# Side-chain substitutions in a minibinder against the cyclin pas1

The binding site on the G1/S-specific cyclin pas1 from Nectriaceae poses a problem of mixed chemistry. Aliphatic and aromatic side chains lie among lysines, arginines and glutamates, so a binder must cover nonpolar surface without stranding charged groups away from water. All structures and outcomes described here come from computational prediction, and real binding may differ.

Target sequence: MGRDGFVGDLIGSTHRLLVALWPCPTPTPPGALPLRAFIERMLRTSGATYATLLAACYYLNLLQSMSLNPNPTAAAQPEILAMTGPIQCPRRMFLAAIMLGWKYTQEKSYSSRAWARISGLHLKEINSNEVMFLVRIDWRLYISCENLERWSVYMCHPTRKHQELIVQDSVPSSV

Starting binder, with three helices and 63 residues: GIKPLHEAGQEKFQELIAKSKPGSKENKLLKKILKDFEELLDLIDSGEIDDDTEFLKNFYNAL

This is the structural model for those sequences.
């Protein structure tokens, strides 16, 4: 299978993950790329490595496990919704996660201006979203080899349920 | 002004860097984020991007 076929499989796996993590996302603005197309643009145009994508997916799951994900009664509070607006957008959070995964796994990374060109998002928004992502995961940047392997297995088995990953990742390390 | 917010942000990132293990992936990532933040502030100071005090306040409140 060529490089394009492998990236195509990864796009599909990533899209399934984001749909599972954001079952009720903010509405897609008119003219914006559909989520799958945005993922494809990001992965193909940036040239993200598999290691970068795995780290990004790990951070995306951590974000949702640590965020006060709205169940209907909790999410109705307007001040919480206003503070978490970008976190409800899978496109913005995917970009932030890719940027973090890239900085974690690679010696060199694109400038914020380059990320803005690749993503179509505004420069100030990109930096703000990355920092907000970090605050929400409480700066928990370390990824163990065991967790990378679990995520590699998940990404390679498209029928595997995200629920199995959520249950394991949600077990507190401090009991 | 802008200068006290800028200094507070730099101090916060330097504090996080100091708490990280030197040379670790976490340490290197934090340094890259600080560099990106400083480049953004340089663009604001040069006038290439409009000064947005509300943006900076929101950014520092997220820290």
């Amino acid at each position: 299978m060529g490089r394009d076929g492998f990236v195509g499989d990864l796009i599909g796996s990533t899209h399934r993950l984001l749909v599972a993590l954001w079952p009720c996302p903010t509405p897609t603005p008119p003219g914006a790329l559909p989520l799958r197309a945005f993922i494809e643009r990001m992965l193909r145009t940036s040239g993200a490595t598999y290691a970068t994508l795995l780290a990004a997916c790990y951070y995306l799951n951590l974000l949702q496990s640590m965020s006060l994900n709205p169940n209907p009664t909790a999410a109705a509070q307007p001040e919480i919704l206003a503070m978490t607006g970008p976190i409800q957008c899978p496109r913005r959070m995917f970009l932030a996660a890719i940027m973090l995964g890239w900085k974690y796994t690679q010696e060199k990374s694109y400038s914020s201006r380059a990320w803005a060109r690749i993503s179509g998002l505004h420069l100030k928004e990109i930096n703000s979203n990355e920092v907000m992502f970090l605050v929400r995961i409480d700066w928990r940047l370390y990824i163990s080899c065991e967790n990378l392997e679990r995520w590699s297995v998940y990404m390679c088995h498209p029928t595997r349920k995200h629920q199995e990953l959520i249950v394991q990742d949600s077990v507190p390390s401090s009991v | 002004g802008i200068k006290p917010l800028h200094e507070a942000g730099q101090e916060k990132f330097q504090e996080l860097i100091a708490k990280s293990k030197p040379g670790s992936k976490e340490n290197k990532l934090l340094k890259k984020i600080l560099k990106d933040f400083e480049e953004l502030l340089d663009l604001i100071d040069s006038g290439e991007i409009d000064d947005d005090t509300e943006f900076l306040k929101n950014f520092y409140n997220a820290l």

Each design is built on and compared with the template, the best design so far. Substituted residues belong to the binder, and their contact partners to the target.

## Design 1: L16E, E26Y, K32W, D36L

L16 in helix 1 touches target W139. In helix 2, E26 lies against target Y104, L141 and Y142, K32 hydrogen-bonds to the backbone of K103, Q106 and E107, and D36 forms a salt bridge with K103. Checked in silico, the set looks like a large downgrade. No reliable binding geometry emerges, plausibly in part because tryptophan and leucine cannot reproduce the polar bonds around K103.

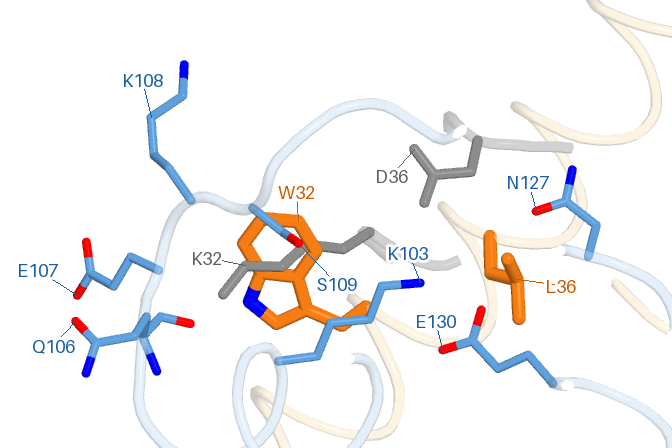
K32W and D36L near target K103, Q106 and E107, with old side chains gray, new ones orange and target residues blue. Throughout, dashed lines are the polar contacts of just the one model drawn; some don't hold up in repeat predictions, and the text doesn't count them.

## Design 2: E26L, L40E, F55V

Besides E26, this design replaces L40 in helix 2, which touches target L123, and F55 in helix 3, which meets K124 and S128. The predicted grip loosens. The binder cannot be placed with confidence, so a penalty for putting charge beside nonpolar L123 is only a conjecture.

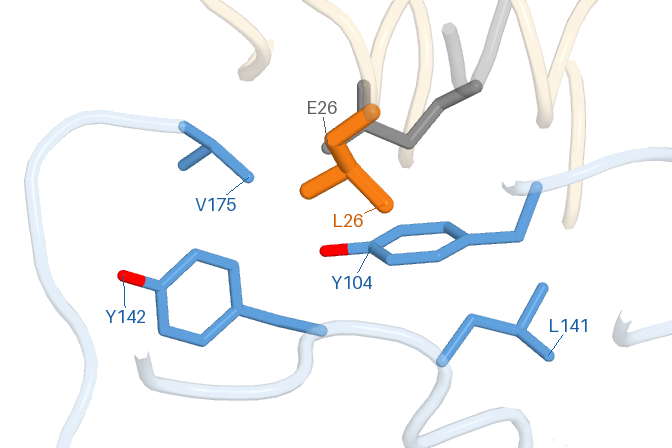
E26L beside target Y104, L141 and Y142.

## Design 3: E26R, D36S, F55S

The charge of E26 is reversed beside target Y104, while serines replace D36, the partner of K103, and F55, the ring against K124. Predicted affinity probably sinks far below the template's. The complex is again unresolved, though serine presumably sacrifices both the salt bridge and nonpolar packing.

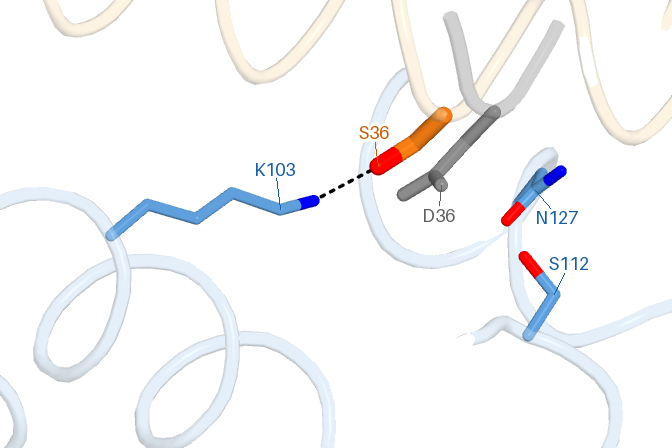
D36S near target K103, S112 and N127.

## Design 4: L29A, F37I, F59M

In helix 2, L29 sits among target L100, K103, Y104 and L141, and F37 has no stable partner. F59 in helix 3 touches S128 and V131. The substitutions appear to improve predicted binding greatly, and this design becomes the template.

A29 retains K103 and Y104, I37 reaches V131, and M59 moves to G85 and P86, with a backbone hydrogen bond to R92. The binder shifts, bringing its I2 against target K124 and its L5 against I80 and S128. Smaller side chains may let the helices settle differently, although no single substitution can be credited.

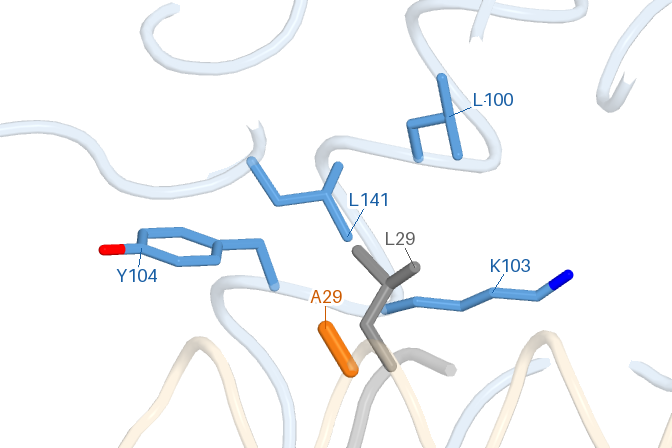
L29A among target L100, K103, Y104 and L141.

## Design 5: L5W, K28L, A29F

L5 in helix 1 contacts target I80, S128, V131 and M132. In helix 2, K28 pairs with E107, and A29 faces K103 and Y104. In silico, this looks like a severe downgrade. Both new rings find packing partners, but L28 loses the salt bridge, and the displaced binder gives up another between its D52 and target K124. Added bulk seems a poor exchange for these pairs.

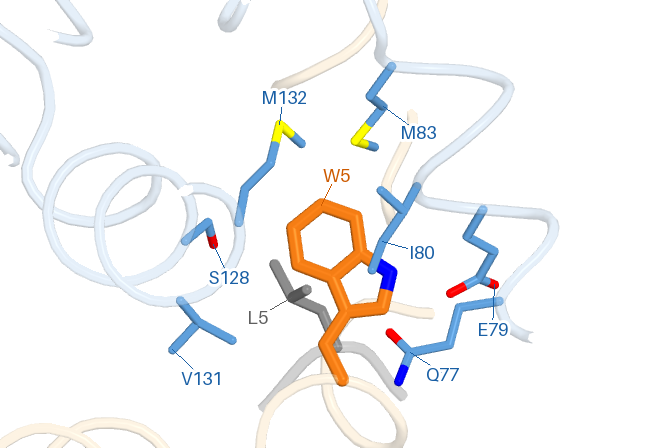
L5W near target E79, I80, M83 and M132.

## Design 6: L40Q, M59S, Y60D, L63I

L40 touches target L123, K124 and N127. Near the binder's C-terminus, M59 meets target G85 and P86, Y60 meets target T26, and L63 meets target F38, R91, R92 and L121. The modelled grip neither tightens nor loosens, so the template stays. Q40 hydrogen-bonds to N127, S59 touches C89, D60 grazes target P29, and I63 keeps leucine's partners. Small gains and losses may cancel.

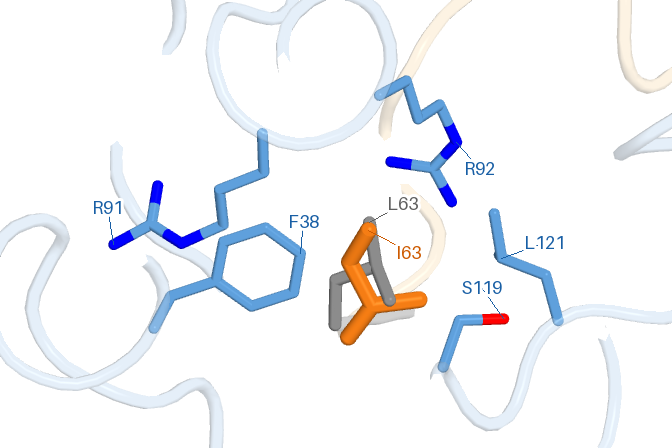
L63I among target F38, R91, R92 and L121.

## Design 7: G9W, L40M, N58S, M59S

G9 in helix 1 only brushes target W139, as N58 in helix 3 does R92. L40 lies against L123, K124 and N127, and M59 against G85 and P86. Computed affinity probably rises above the template's, and all four substitutions are carried forward.

W9 spreads across target N127, S128 and V131, M40 keeps L123, and the serines make little contact. In the adjusted complex, binder H6 hydrogen-bonds to N127 and binder F13 reaches V131. The broad indole is a plausible contributor, since it covers surface that glycine cannot, but it is not tested alone.

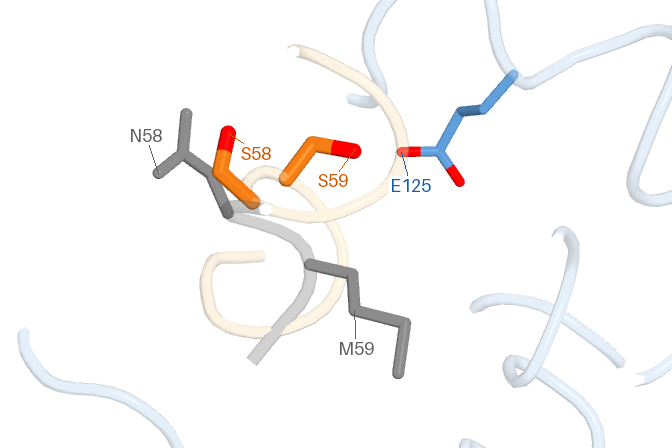
M59S and N58S near target E125, with the old binder superimposed on the new pose.

## Design 8: F13V, A29Y, D36Y

F13 in helix 1 covers target V131, L134 and W139, while A29 and D36 both engage K103. The substitutions appear to impair predicted binding severely. V13 reaches only W139, Y29 presses against L100, K103 and L141, and Y36 trades the salt bridge for a hydrogen bond to the Y110 backbone. Reduced nonpolar cover, crowding and the lost charge could each contribute.

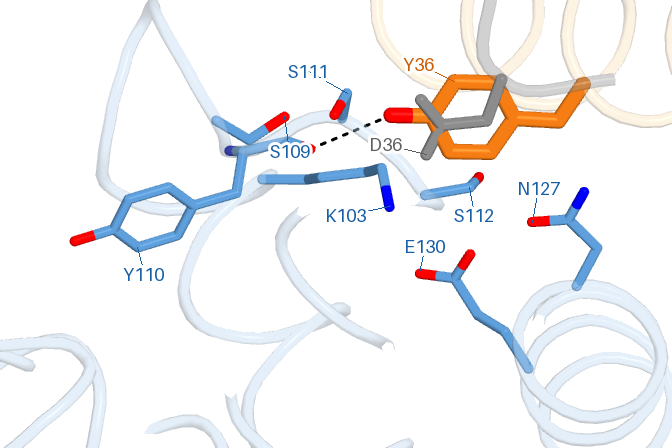
D36Y near target K103, Y110 and N127.

## Design 9: K25I, D50Y, T53V

K25 in helix 2 rests on target Y104, loop residue D50 pairs with K124, and T53 in helix 3 has no lasting contact. The computational check suggests a large downgrade. I25 keeps Y104 and V53 finds G120, but Y50 turns to R113 and L123. Binder I49 and D52 also leave K124, suggesting that the aspartate helps position the whole loop.

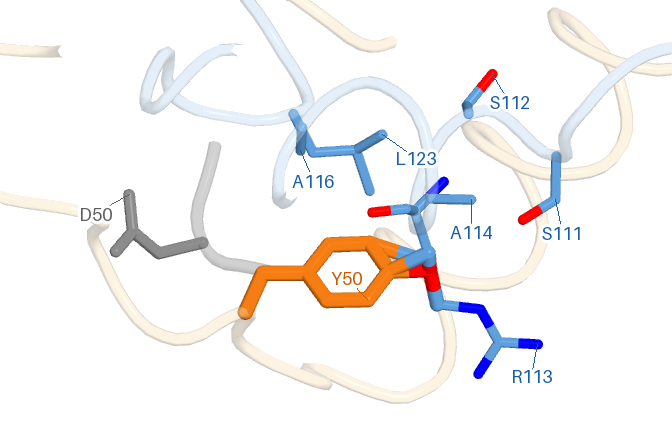
D50Y near target R113 and L123, with the old binder superimposed on the new pose.

## Design 10: W9S, K32L, L43Q, L56D

W9 covers target N127, S128 and V131, and K32 bonds to the backbone of K103 and Q106. L43 in helix 2 skims R113 and L123, while L56 in helix 3 lies on K124 and E125. The predicted grip loosens sharply. S9 retains only V131, L32 loses the hydrogen bonds, and D56 disengages. Q43 remains peripheral, so the other three are likelier causes.

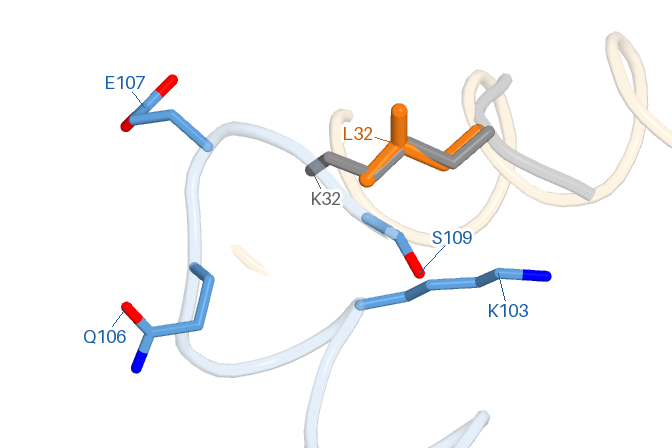
K32L beside target K103, Q106 and E107.

## Design 11: F13Y, E26Y, L30E, D50P

F13 contacts target V131, L134 and W139, E26 and its helix 2 neighbor L30 share L141, and D50 pairs with K124. Expected affinity probably falls far below the template's. Y26 keeps its partners, but Y13 leaves the surface, E30 lies against W139, and P50 touches K124 without a salt bridge. The nonpolar patch may accommodate a hydroxyl or carboxylate poorly, since both are costly to remove from water.

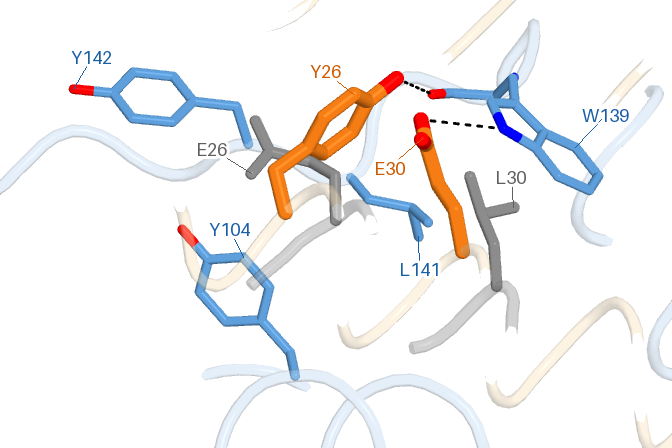
E26Y and L30E near target Y104, W139, L141 and Y142.

## Design 12: Y60N, N61S, L63I

In helix 3, Y60 touches target M83, P86, R92 and E125, and N61 has no regular partner. Terminal L63 rests on R92. The changes appear to leave predicted binding unaltered, and none is kept. N60 and S61 make only glancing contacts, whereas I63 meets target F38, R91, R92 and L121. Either the tyrosine contributes little or new packing offsets its loss.

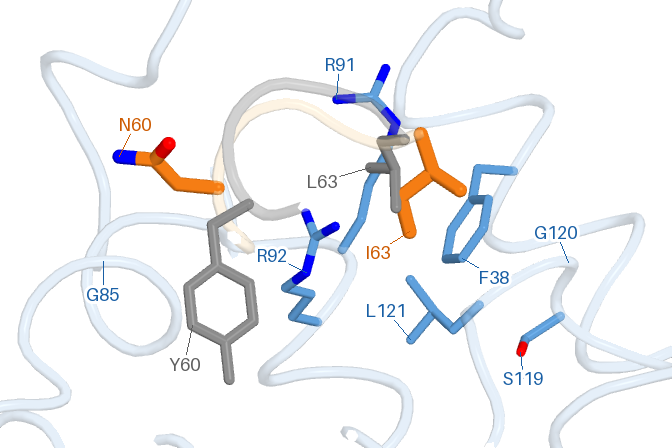
L63I and Y60N near target F38, R91, R92 and L121.

## Design 13: K25W, A29D, I33R, F55S

Along helix 2, K25 touches target Y104, and A29 and I33 touch K103. F55 rests on H122. Assessed in silico, this looks like a downgrade. W25 adds L141, while D29 and S55 hardly reach the target. R33 forms a salt bridge with E130 but also sits near positively charged K103, where repulsion may cancel the benefit.

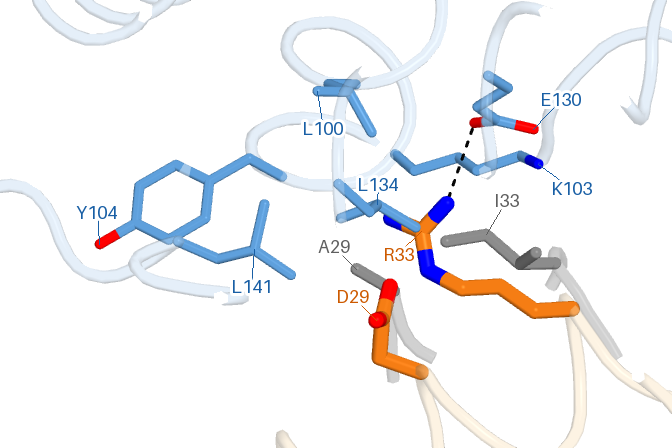
I33R and A29D near target K103, E130, L134 and L141.

## Design 14: F13W, L16M, E48L, L63Y

F13 and L16 share target W139, loop residue E48 pairs with R113, and L63 touches R92. The modelled grip slackens greatly. Without a dependable structure, contacts cannot explain the result, though an oversized ring at position 13 and the loss of the loop's glutamate are both candidates.

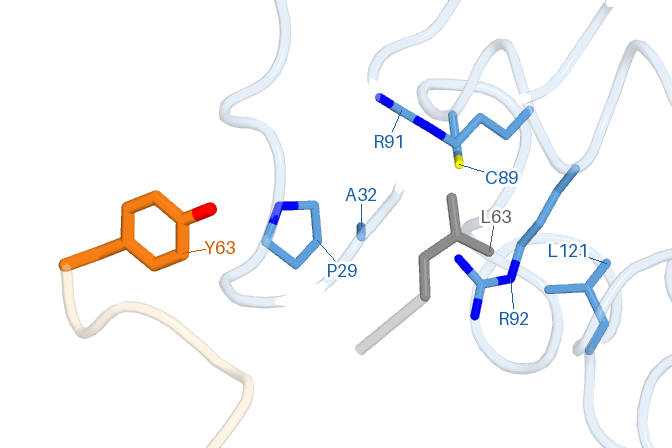
L63Y near target R91, R92 and L121, with the variant superimposed on the earlier design's pose.

## Design 15: F13Y, A29E, K32Y, D50Y

F13 lies on the patch around target L134, A29 and K32 engage K103, and D50 pairs with K124. Predicted affinity probably drops far below the template's. No trustworthy arrangement is found. Removing polar anchors from both helix 2 and the loop may be part of the cause.

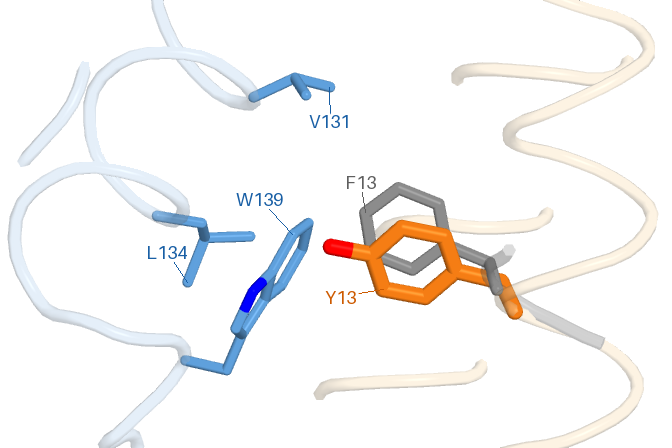
F13Y near target V131, L134 and W139, with the variant superimposed on the earlier design's pose.

## Design 16: H6F, F55V, Y60F

H6 in helix 1 hydrogen-bonds to target N127, F55 touches H122, and Y60 spans M83, P86, R92 and E125. The set appears to have no effect on computed binding, and the template is retained. F6 still lies against N127, V55 keeps H122, and F60 moves to Q88. Neither the histidine's hydrogen bond nor a ring at position 55 seems essential.

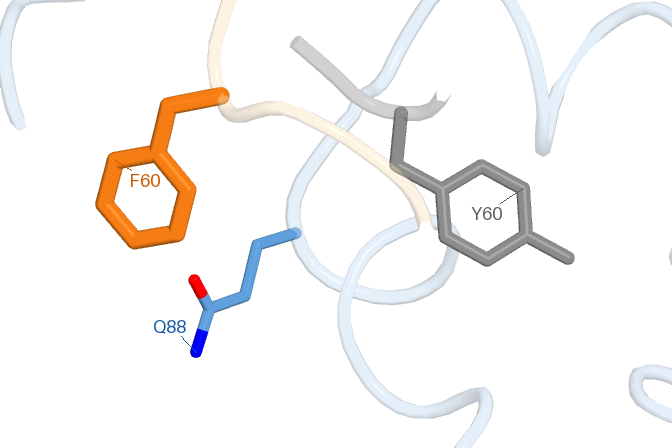
Y60F beside target Q88, with the old binder superimposed on the new pose.

## Design 17: H6N, D50E, D52Y

H6 bonds to target N127, while the loop holds K124 through the D50 salt bridge and a backbone hydrogen bond from D52. In silico, this looks like a major downgrade. None of the new residues keeps a stable contact, and binder W9 slips off N127 and S128. Glutamate preserves the charge at position 50, so side-chain length may matter, although the other substitutions could equally be responsible.

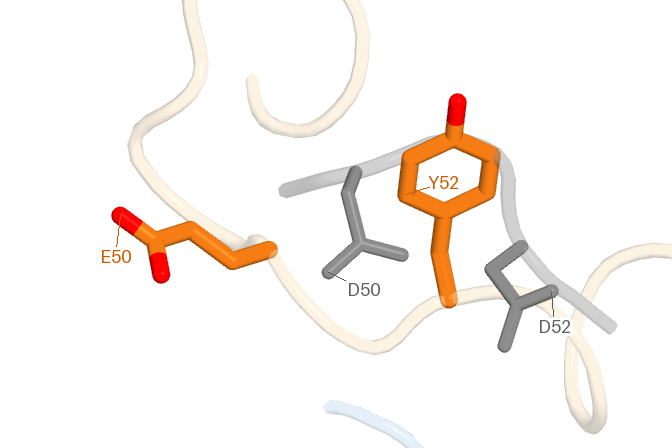
D52Y and D50E, with the old binder superimposed on the new pose and no target residue close enough to draw.

## Design 18: A29Y, I37H, D50W

A29 touches target K103, I37 lightly brushes N127, and D50 pairs with K124. The grip is expected to loosen drastically. The binder's placement is uncertain, but the result fits earlier designs that enlarge position 29 or remove the aspartate at position 50.

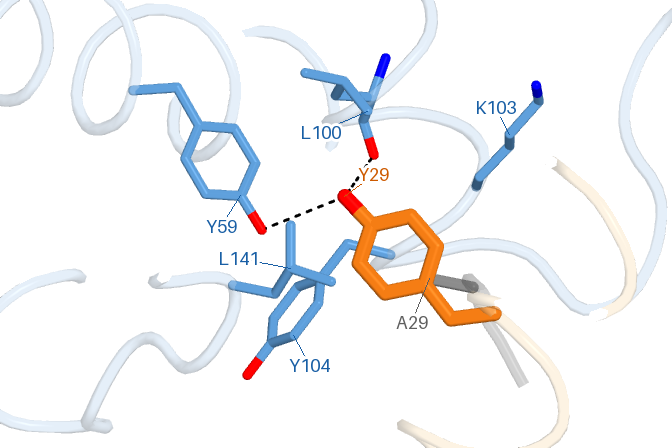
A29Y among target L100, K103, Y104 and L141.

## Design 19: W9K, E26L, L63K

W9 lies across target N127, S128 and V131, E26 against L141 and Y142, and L63 against R92. Modelled affinity probably sinks below the template's. K9 hydrogen-bonds to Q77 and stretches along V131, V135 and W139, while binder H6 loses N127. L26 keeps its partners, but K63 detaches. Lysine may be a poor stand-in for the flat indole, and unwelcome beside positively charged R92.

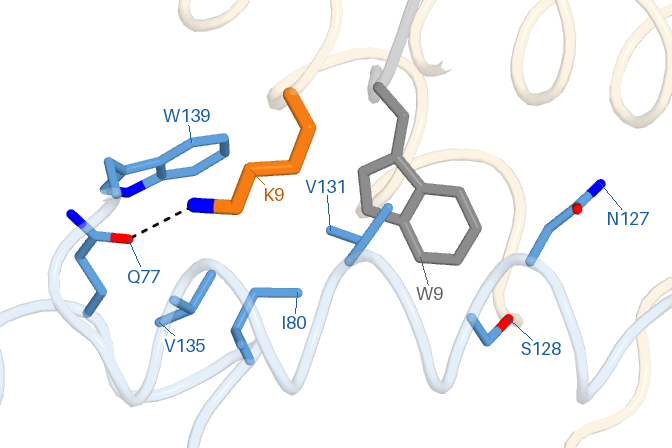
W9K near target Q77, N127, V131 and W139.

## The design combining G9W, L29A, F37I, L40M, N58S and F59S

Design 7 is the best overall. It ranks far above the starting binder, and its interface is predicted with confidence.

Its sequence: GIKPLHEAWQEKFQELIAKSKPGSKENKALKKILKDIEEMLDLIDSGEIDDDTEFLKSSYNAL

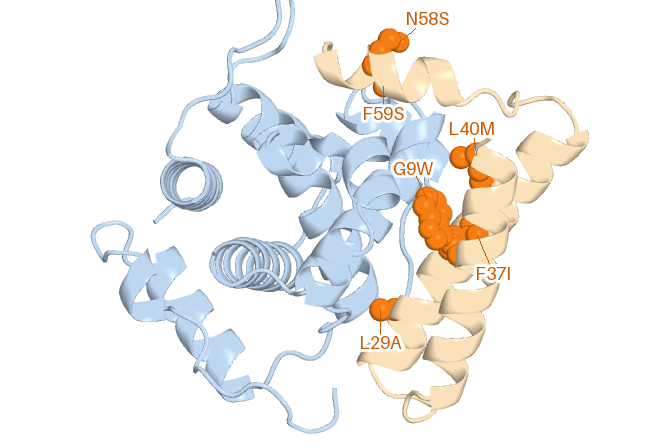
The whole complex, with the target pale blue, the binder pale orange and side chains that differ from the start as orange spheres.

## What the predictions favor

Because every design combines substitutions, preferences at single positions remain inferences. On helix 1, the predictions favor tryptophan at position 9, over target N127, S128 and V131, and phenylalanine at 13, against V131, L134 and W139. On helix 2, they favor a small alanine at 29 and nonpolar residues at 30 and 33. Alongside these, lysine at 32 bonds to the target backbone and aspartate at 36 pairs with target K103. In the following loop, aspartate at 50 holds target K124, supported by binder D52 and by the pairing of binder E48 with target R113.

The C-terminal region is more permissive, accepting valine at 55, several residues at 60 and isoleucine at 63 with little predicted change. The substitutions to avoid are those that add bulk or charge at position 29, put charge at 30 or 33, replace the rings at 9 and 13, or remove the polar anchors at 32, 36 and 50.